A nanobody against snake C-type lectin domain family 2 member B-like

Target sequence, possibly one domain of the protein: MLENRTKEEAALWQWKILTLTEIFRDLQIGKVLNCSICKIQWMQLSKKCYFFRNREMNWYSSQAFCQEENADLMVVTSKEEMQFLKFHASMQYYLDPKRYQYDKFWIGLAYDIVERRWLWIDGTAFKPSRYGALGDHGCAYVQNESLRSQPCGDVAKSICETTVQFGWSI

Starting nanobody: QVQLVESGGGLVQPGGSLRLSCAASGFTISSYVVNWYRQVPGQGLEWVTSINEEGITSYADSVKGRFTVSRDNPKSTVSLQMNSLKPEDTGVYYCMAMPIHNSRDQHWGQGTQVTVSS

Co-folded model of the target and the binder:
């Protein structure tokens, strides 16, 4: 419990240091800054921003929420994104007696019954050889370090993603 | 032109029933998941029910056993049967269609008012 809080604090601090280091380097070489940072409470990885929402909703409502923020449920396109996702998902832990388990986070991946395969919300195919196999129905979520599936009407937290906006925003 | 239109709202006494309809035009509803939401005064949107392309349904706890969602793909409609209505069911009811592919392309209706009062 205490160790998990320390890991979360260290990860956030590391992210802040990397961000400030990049800004400082650009200032030293006289580069015109495009201050590409995310909104308050959104995390940055490269050119994307991510929001880990604590409110539990079904998959459909989770995507609708992300759309209201001009974002989508997370689409994982690289190993680095998958590592980022799994690292931050593993830092989330409930302590109530019924919830002694890591939180579930919806991602933008659902089983297409017509195509009989998993598709990301951008229409690209899921590659089980890269990320492990899923079942043959439902919607995908991350729990701890595992990619899993459950019925889309069940509830989970969610992860929204969008492109980094130029300039400072609140 | 893609359009969803809700109908069937109105004023009803507690314990009464209403049947809402969501009619799609300009696209094929059969390949869409259809969701019902409601906006209660002073609150944000609340999810009510979903019906997927195979007709599998799910319901919010607050409406289970009282509401039934169904689809009629030949008529491009989805219906919400609301029984044993309570004053807390009052609100604007919206249907939303989300495609199986590219779920970013959501379609929303304009809403229909449901009022449950004496």
């Amino acid at each position: 419990m205490l160790e998990n809080r320390t890991k979360e604090e260290a990860a956030l601090w590391q992210w802040k240091i990397l961000t400030l280091t990049e800004i400082f380097r650009d200032l030293q070489i006289g580069k015109v800054l495009n201050c590409s940072i995310c909104k308050i409470q959104w995390m940055q990885l490269s050119k994307k921003c991510y929001f880990f929402r604590n409110r539990e909703m079904n998959w459909y409502s989770s995507q609708a929420f992300c759309q209201e923020e001009n974002a989508d449920l997370m689409v994982v396109t690289s190993k680095e994104e998958m590592q980022f996702l799994k690292f931050h998902a593993s830092m989330q832990y409930y302590l109530d007696p019924k919830r002694y388990q890591y939180d579930k986070f919806w991602i933008g991946l659902a089983y297409d019954i017509v195509e009989r395969r998993w598709l990301w919300i951008d229409g690209t195919a899921f590659k089980p050889s890269r990320y492990g196999a899923l079942g043959d129905h439902g919607c995908a979520y991350v729990q701890n370090e595992s990619l899993r599936s459950q019925p889309c009407g069940d509830v989970a937290k969610s992860i929204c993603e969008t492109t980094v906006q130029f300039g400072w925003s609140i | 032109q893609v359009q969803l239109v809700e109908s069937g709202g109105g004023l009803v006494q507690p314990g009464g029933s209403l049947r809402l309809s969501c009619a799609a035009s300009g696209f094929t509803i059969s390949s869409y998941v259809v969701n019902w939401y409601r906006q209660v005064p002073g609150q944000g949107l609340e999810w009510v029910t979903s019906i997927n392309e195979e007709g599998i349904t799910s319901y919010a706890d607050s409406v289970k056993g009282r509401f039934t969602v169904s689809r009629d793909n030949p008529k491009s409609t989805v219906s919400l049967q609301m029984n044993s209505l309570k004053p807390e069911d009052t609100g604007v009811y919206y249907c939303m269609a989300m495609p199986i592919h590219n779920s970013r392309d959501q379609h929303w209706g304009q809403g229909t008012q449901v009022t449950v009062s004496s």

The site on this snake protein, C-type lectin domain family 2 member B-like, comprised a helix running from Trp59 to Glu68 and neighboring loops and strands bearing Asp72, Ala110 to Glu115, Ile121 and Asp122. All structures and binding effects here were computed, not measured. Numbering is sequential along each chain and follows no antibody scheme.

At the start, nanobody residues Val33, Asn35, Ser50 and Met98 gathered around target Tyr60, while framework Tyr37 hydrogen-bonded to target Ser61. Glu53 and Glu54 of CDR2 lay against target Ile113. In CDR3, His101 hydrogen-bonded to target Asp112, and Arg104 formed a salt bridge with target Asp72.

1. Q106L, in CDR3, increased predicted affinity and became the running best. Gln106 had rested on target Ala64, and leucine reached Gln67 as well. A nonpolar side chain plausibly suited the alanine methyl and glutamine methylenes on this helix face. The binder's backbone also gained hydrogen bonds, from Ser103 to target Gln63 and from Arg104 to target Gln67.

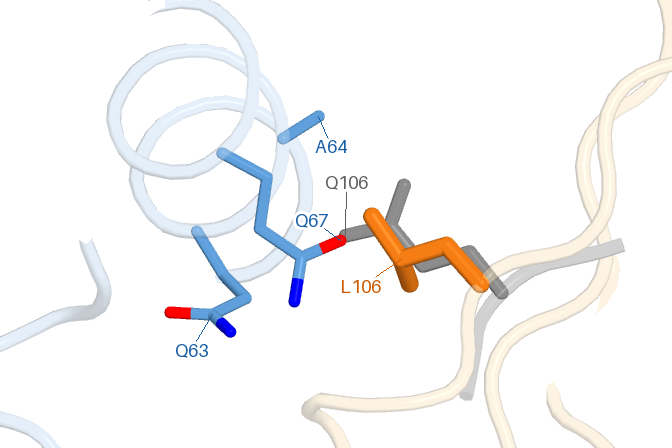
Q106L, with the old side chain in gray, the new one in orange, and target Gln63, Ala64 and Gln67 in blue. Only one of the repeated predictions is pictured each time, with dashes for its possible hydrogen bonds; a bond that most other predictions lack is treated as absent in the text.

2. S58T+S103Y was predicted to be beneficial, and both changes were kept. In CDR2, Thr58 only grazed target Gly153, as serine had. In CDR3, Tyr103 retained serine's contacts with target Trp59 and Ile121 and its backbone bond to Gln63. The ring may have covered that hydrophobic surface better, but neither change was isolated. The gain came although binder Tyr37 lost a hydrogen bond to target Ser61 and binder Met98 left Trp59.

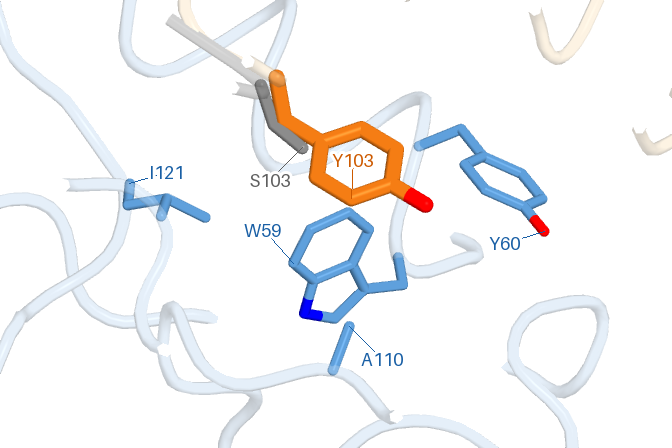
S103Y beside target Trp59, Tyr60, Ala110 and Ile121.

3. E53D+Y103R was strongly disfavored by the calculation. Glu53 had only brushed target Ile113, whereas Tyr103 had lain against target Trp59 and Ile121. The variant could not be placed reliably, so there were no new contacts to show whether the shorter acid or the exchange of a ring for a charge was responsible.

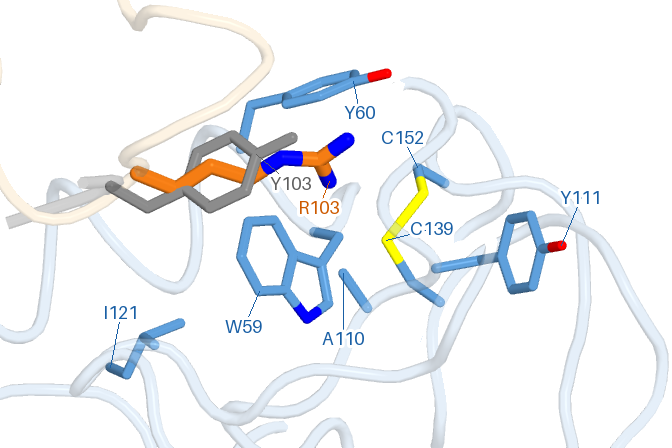
Y103R among target residues including Trp59, Ala110, Tyr111 and Ile121.

4. With T58E+M98L, the modelled interaction got much weaker. Glu58 settled against target Gly153 but brought its carboxylate near target Asp154. In CDR3, Leu98 kept methionine's contact with target Tyr60 and lost the one with Gln63. Charge repulsion, the shorter reach of a branched side chain, or both could have contributed.

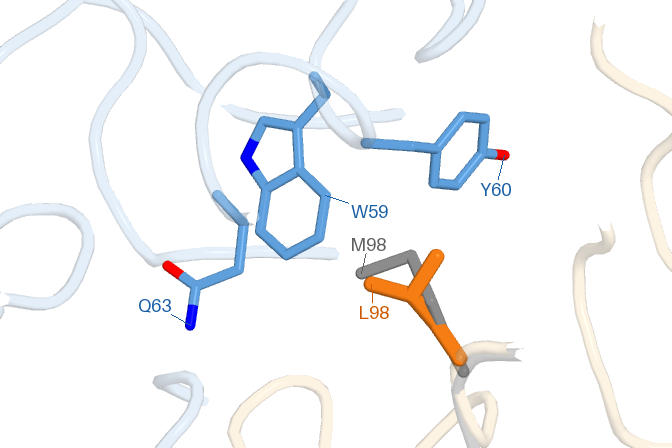
M98L with target Trp59, Tyr60 and Gln63.

5. E54I+I100D was predicted to be highly damaging. Glu54 had leaned on target Ile113, and CDR3 Ile100 had lightly touched target Asp112 and Val114. An aspartate there might have been repelled by Asp112, but no dependable binding geometry emerged, and its effect could not be separated from that of removing the CDR2 acid.

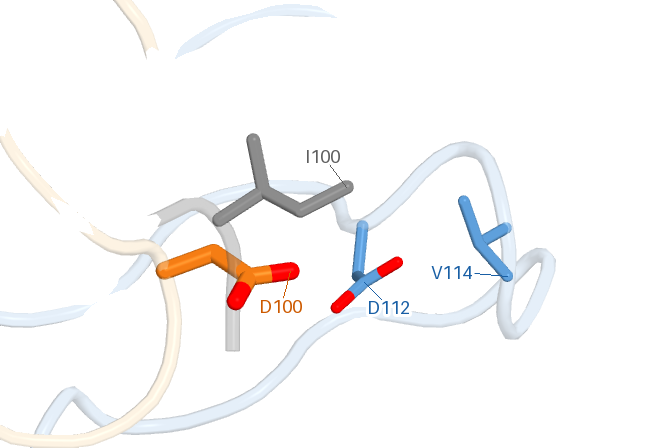
I100D overlaid on the earlier design's pose, near target Asp112 and Val114.

6. N102R, in CDR3, decreased predicted affinity. Asn102 had scarcely reached target Ile121. Arginine made a hydrogen bond to the backbone of target Asp122, but binder Arg104 lost its backbone bond to target Gln67. The new bond may have come at the expense of the loop's seating against the helix.

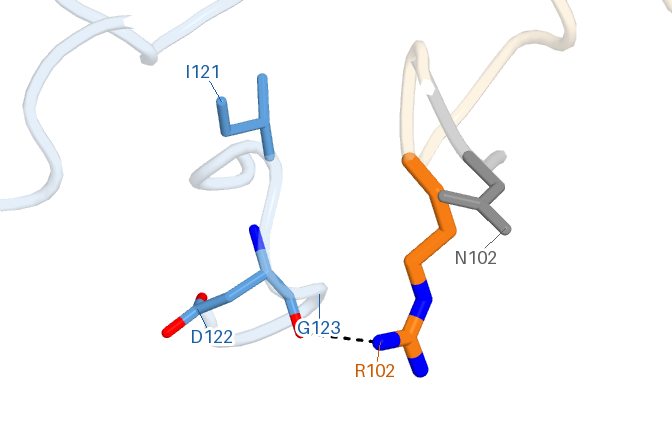
N102R alongside target Ile121, Asp122 and Gly123.

7. N35S+R104M was predicted to be severely deleterious. CDR1 Asn35 had flanked target Tyr60, and Arg104 had contacted target Asp72 and Asp122. Serine offered less reach, and methionine could not form the salt bridge to Asp72. Either loss could have mattered, though the modelled complex was too uncertain to tell.

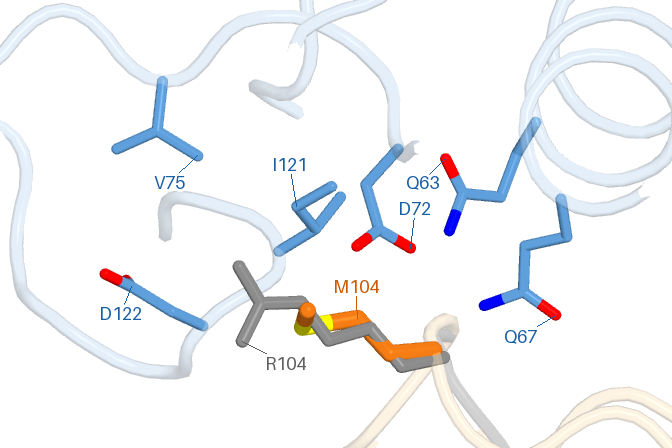
R104M with target residues including Gln67, Asp72 and Asp122.

8. Y103R+R104Q was favored by the calculation and became the running best. Arg103 preserved tyrosine's contacts and added target Ala110, presumably using its long aliphatic stem against the nonpolar surface. Gln104 replaced the salt bridge to target Asp72 with a hydrogen bond and picked up Ile121, while binder Met98 regained target Trp59. Arginine was thus acceptable at 103, suggesting that trial 3 had suffered from E53D or from having adjacent arginines.

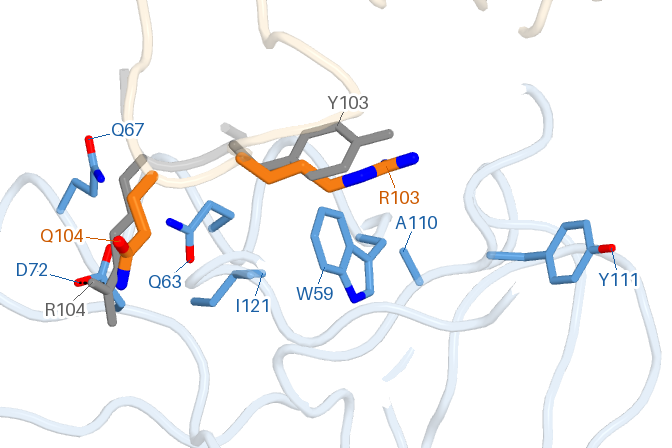
Y103R+R104Q amid target residues including Trp59, Asp72, Ala110 and Ile121.

9. Predicted affinity decreased sharply with E54A+N102R. Ala54 still touched target Ile113 but lacked the hydrogen bond that Glu54 had made to target His137 in the running best. Arg102 formed a main-chain bond with target Ile121, and the nanobody shifted. Its Glu53 left Ile113 and approached the like-charged target Asp112, while its Ile100 and His101 came off target Val114. These losses probably outweighed the added bond.

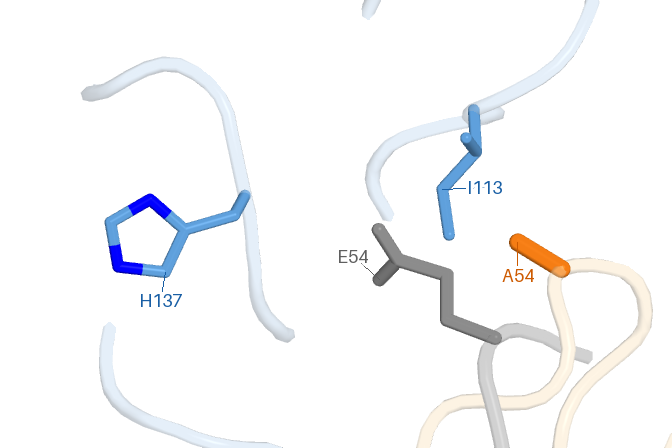
E54A next to target Ile113 and His137.

10. N102R+Q104R made the modelled interaction far weaker. Arg102 again bonded through its backbone to target Ile121, and again the nanobody moved. Arg104 paired with target Asp72 but lay against Asn70 and Ala71, without its backbone bond to Gln67. Despite new contacts elsewhere, CDR3 lost target Val114, and its Arg103 left target Trp59. Every variant with Arg102 had fared worse, implicating it in displacing the loop.

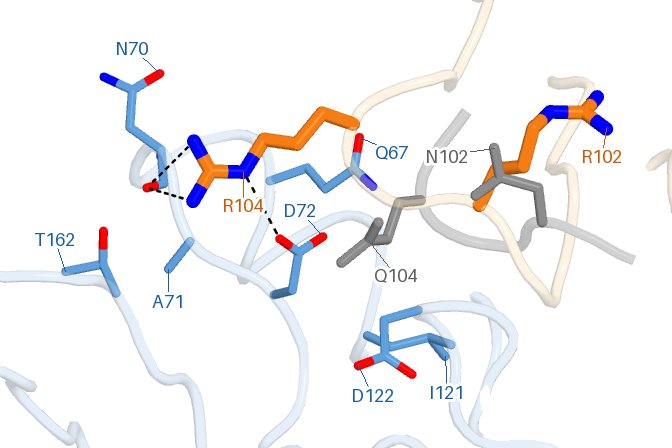
N102R+Q104R with target residues including Asn70, Ala71, Asp72 and Ile121.

11. I100V+R103G was heavily disfavored by the calculation. Ile100 had contacted target Val114, and Arg103 had spanned target Trp59, Ala110 and Ile121. Both changes took packing surface away from CDR3, a plausible cause, but the variant had no trustworthy placement from which to judge either one.

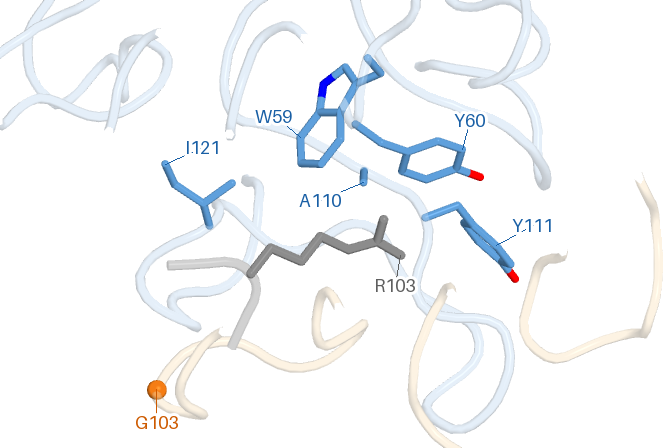
R103G superimposed on the earlier design's pose, with target Trp59, Tyr60, Ala110, Tyr111 and Ile121.

12. S50T+T58E was predicted to be roughly neutral and was not carried forward. Thr50 sat against target Tyr60 as serine had, and Glu58 met target Gly153 more fully than threonine. Binder His101 gained contact with target Glu115, and binder Arg103 a main-chain bond with target Ile121, without evident benefit. The tolerance of Glu58 here cast suspicion on M98L in trial 4, although the backgrounds differed.

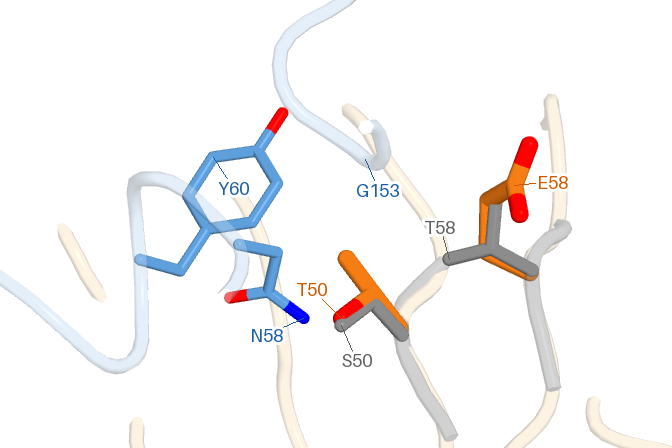
S50T+T58E near target Asn58, Tyr60 and Gly153.

13. For N35E+M98L, predicted affinity decreased greatly. Asn35 and Met98 had both bordered target Tyr60, with methionine also reaching Trp59 and Gln63. No credible complex was obtained. A charge beside the aromatic ring may have been costly, and leucine may have fitted less well than flexible methionine, consistent with trial 4.

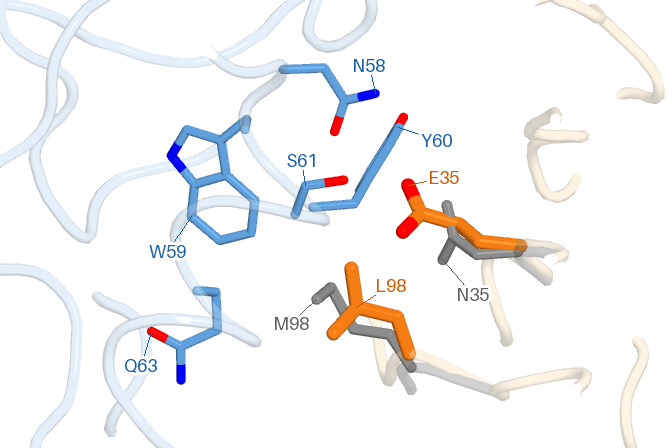
N35E+M98L laid onto the earlier design's pose, beside target residues including Trp59, Tyr60 and Gln63.

14. R103G alone was predicted to be very damaging. It removed the side chain that had covered target Trp59, Ala110 and Ile121, and the nanobody's position became uncertain. This change was enough to account for trial 11, leaving I100V unresolved. Since even serine had supported a modelled complex, glycine's backbone freedom may have mattered alongside the lost packing.

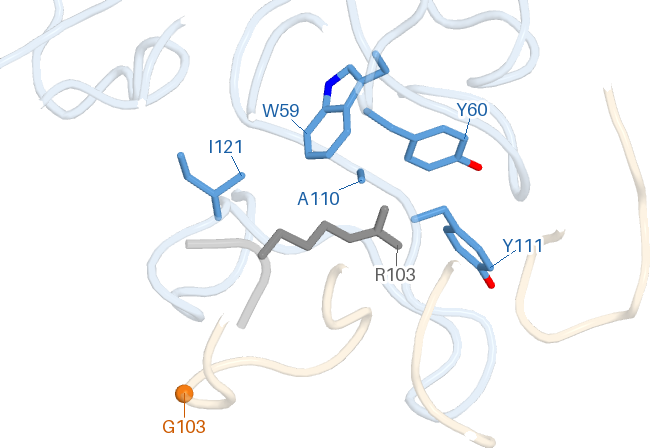
R103G mapped onto the earlier design's pose, facing target residues including Trp59, Ala110 and Ile121.

15. S50T alone was predicted to be tolerated, with essentially no change, so the running best kept serine. Both residues contacted target Tyr60, and the extra methyl apparently fitted without helping. The main-chain bond between binder Arg103 and target Ile121 reappeared, again bringing no clear advantage.

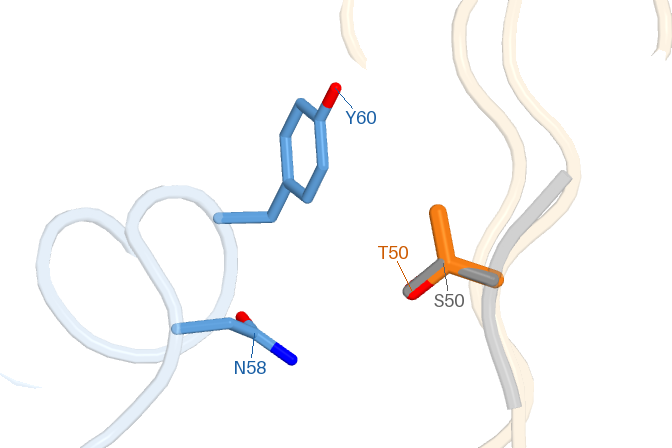
S50T beside target Asn58 and Tyr60.

16. The modelled interaction got much weaker with E54G+I100Y. Gly54 lost glutamate's hydrogen bond to target His137 and most of its contact with Ile113. Tyr100 reached target Asp112 as well as Val114, but binder His101 lost its hold on both, and binder Glu53 left Ile113. The bulky ring may have displaced the histidine, or glycine may have loosened CDR2.

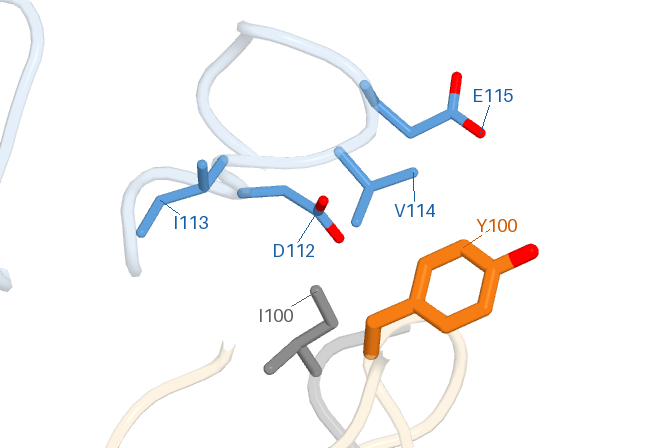
I100Y with target Asp112, Ile113, Val114 and Glu115.

17. S31W+Q104R was predicted to be advantageous and became the running best. CDR1 Ser31 had made no lasting contact, whereas tryptophan lay on target Val114, taking over from binder Ile100. Arg104 restored the salt bridge to target Asp72 while keeping glutamine's packing and its backbone bond to Gln67. Hydrophobic burial and charge pairing could each have helped. Adjacent arginines at 103 and 104 were acceptable here, making E53D the likelier problem in trial 3.

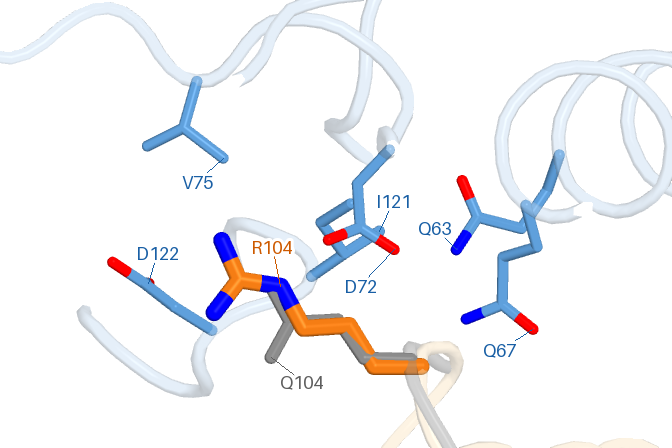
Q104R among target residues including Gln67, Asp72, Ile121 and Asp122.

The best design overall came from trial 17 and carried S31W+S58T+S103R+Q106L relative to the start. Its predicted affinity was far higher than the starting nanobody's, and its interface was modelled with confidence.

Final nanobody: QVQLVESGGGLVQPGGSLRLSCAASGFTISWYVVNWYRQVPGQGLEWVTSINEEGITTYADSVKGRFTVSRDNPKSTVSLQMNSLKPEDTGVYYCMAMPIHNRRDLHWGQGTQVTVSS

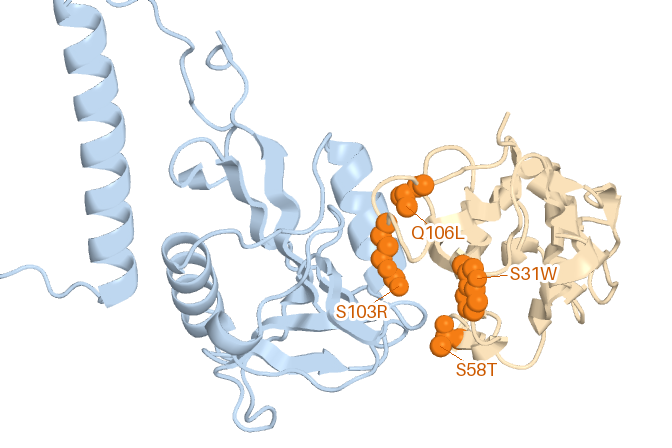
The whole final complex, with the target pale blue, the binder pale orange, and side chains that differ from the start as orange spheres.

Against this target, the predictions favored a binder that enclosed the helix's Tyr60 with its own Val33, Asn35, Met98 and a small hydroxyl residue at 50, supported by Tyr37 on target Ser61. They preferred leucine to glutamine at binder position 106, against target Ala64 and Gln67. Position 103 needed a side chain against target Trp59 and Ile121, with tyrosine and arginine both appearing in improved designs. Position 104 suited a hydrogen-bond donor, arginine or glutamine, facing target Asp72. Around target Asp112 to Val114, the favored arrangement used the binder's Trp31, Glu53, Glu54 and His101.

The clearest things to avoid were glycine at 103 and arginine at 102, each disfavored alone. Changes at binder positions 35, 53, 54, 98 and 100, and methionine at 104, were tried only in disfavored pairs, so those warnings were less certain. Added contacts generally did not help the predictions when they cost CDR3 its bonds to the helix or pulled the nanobody away from target Val114.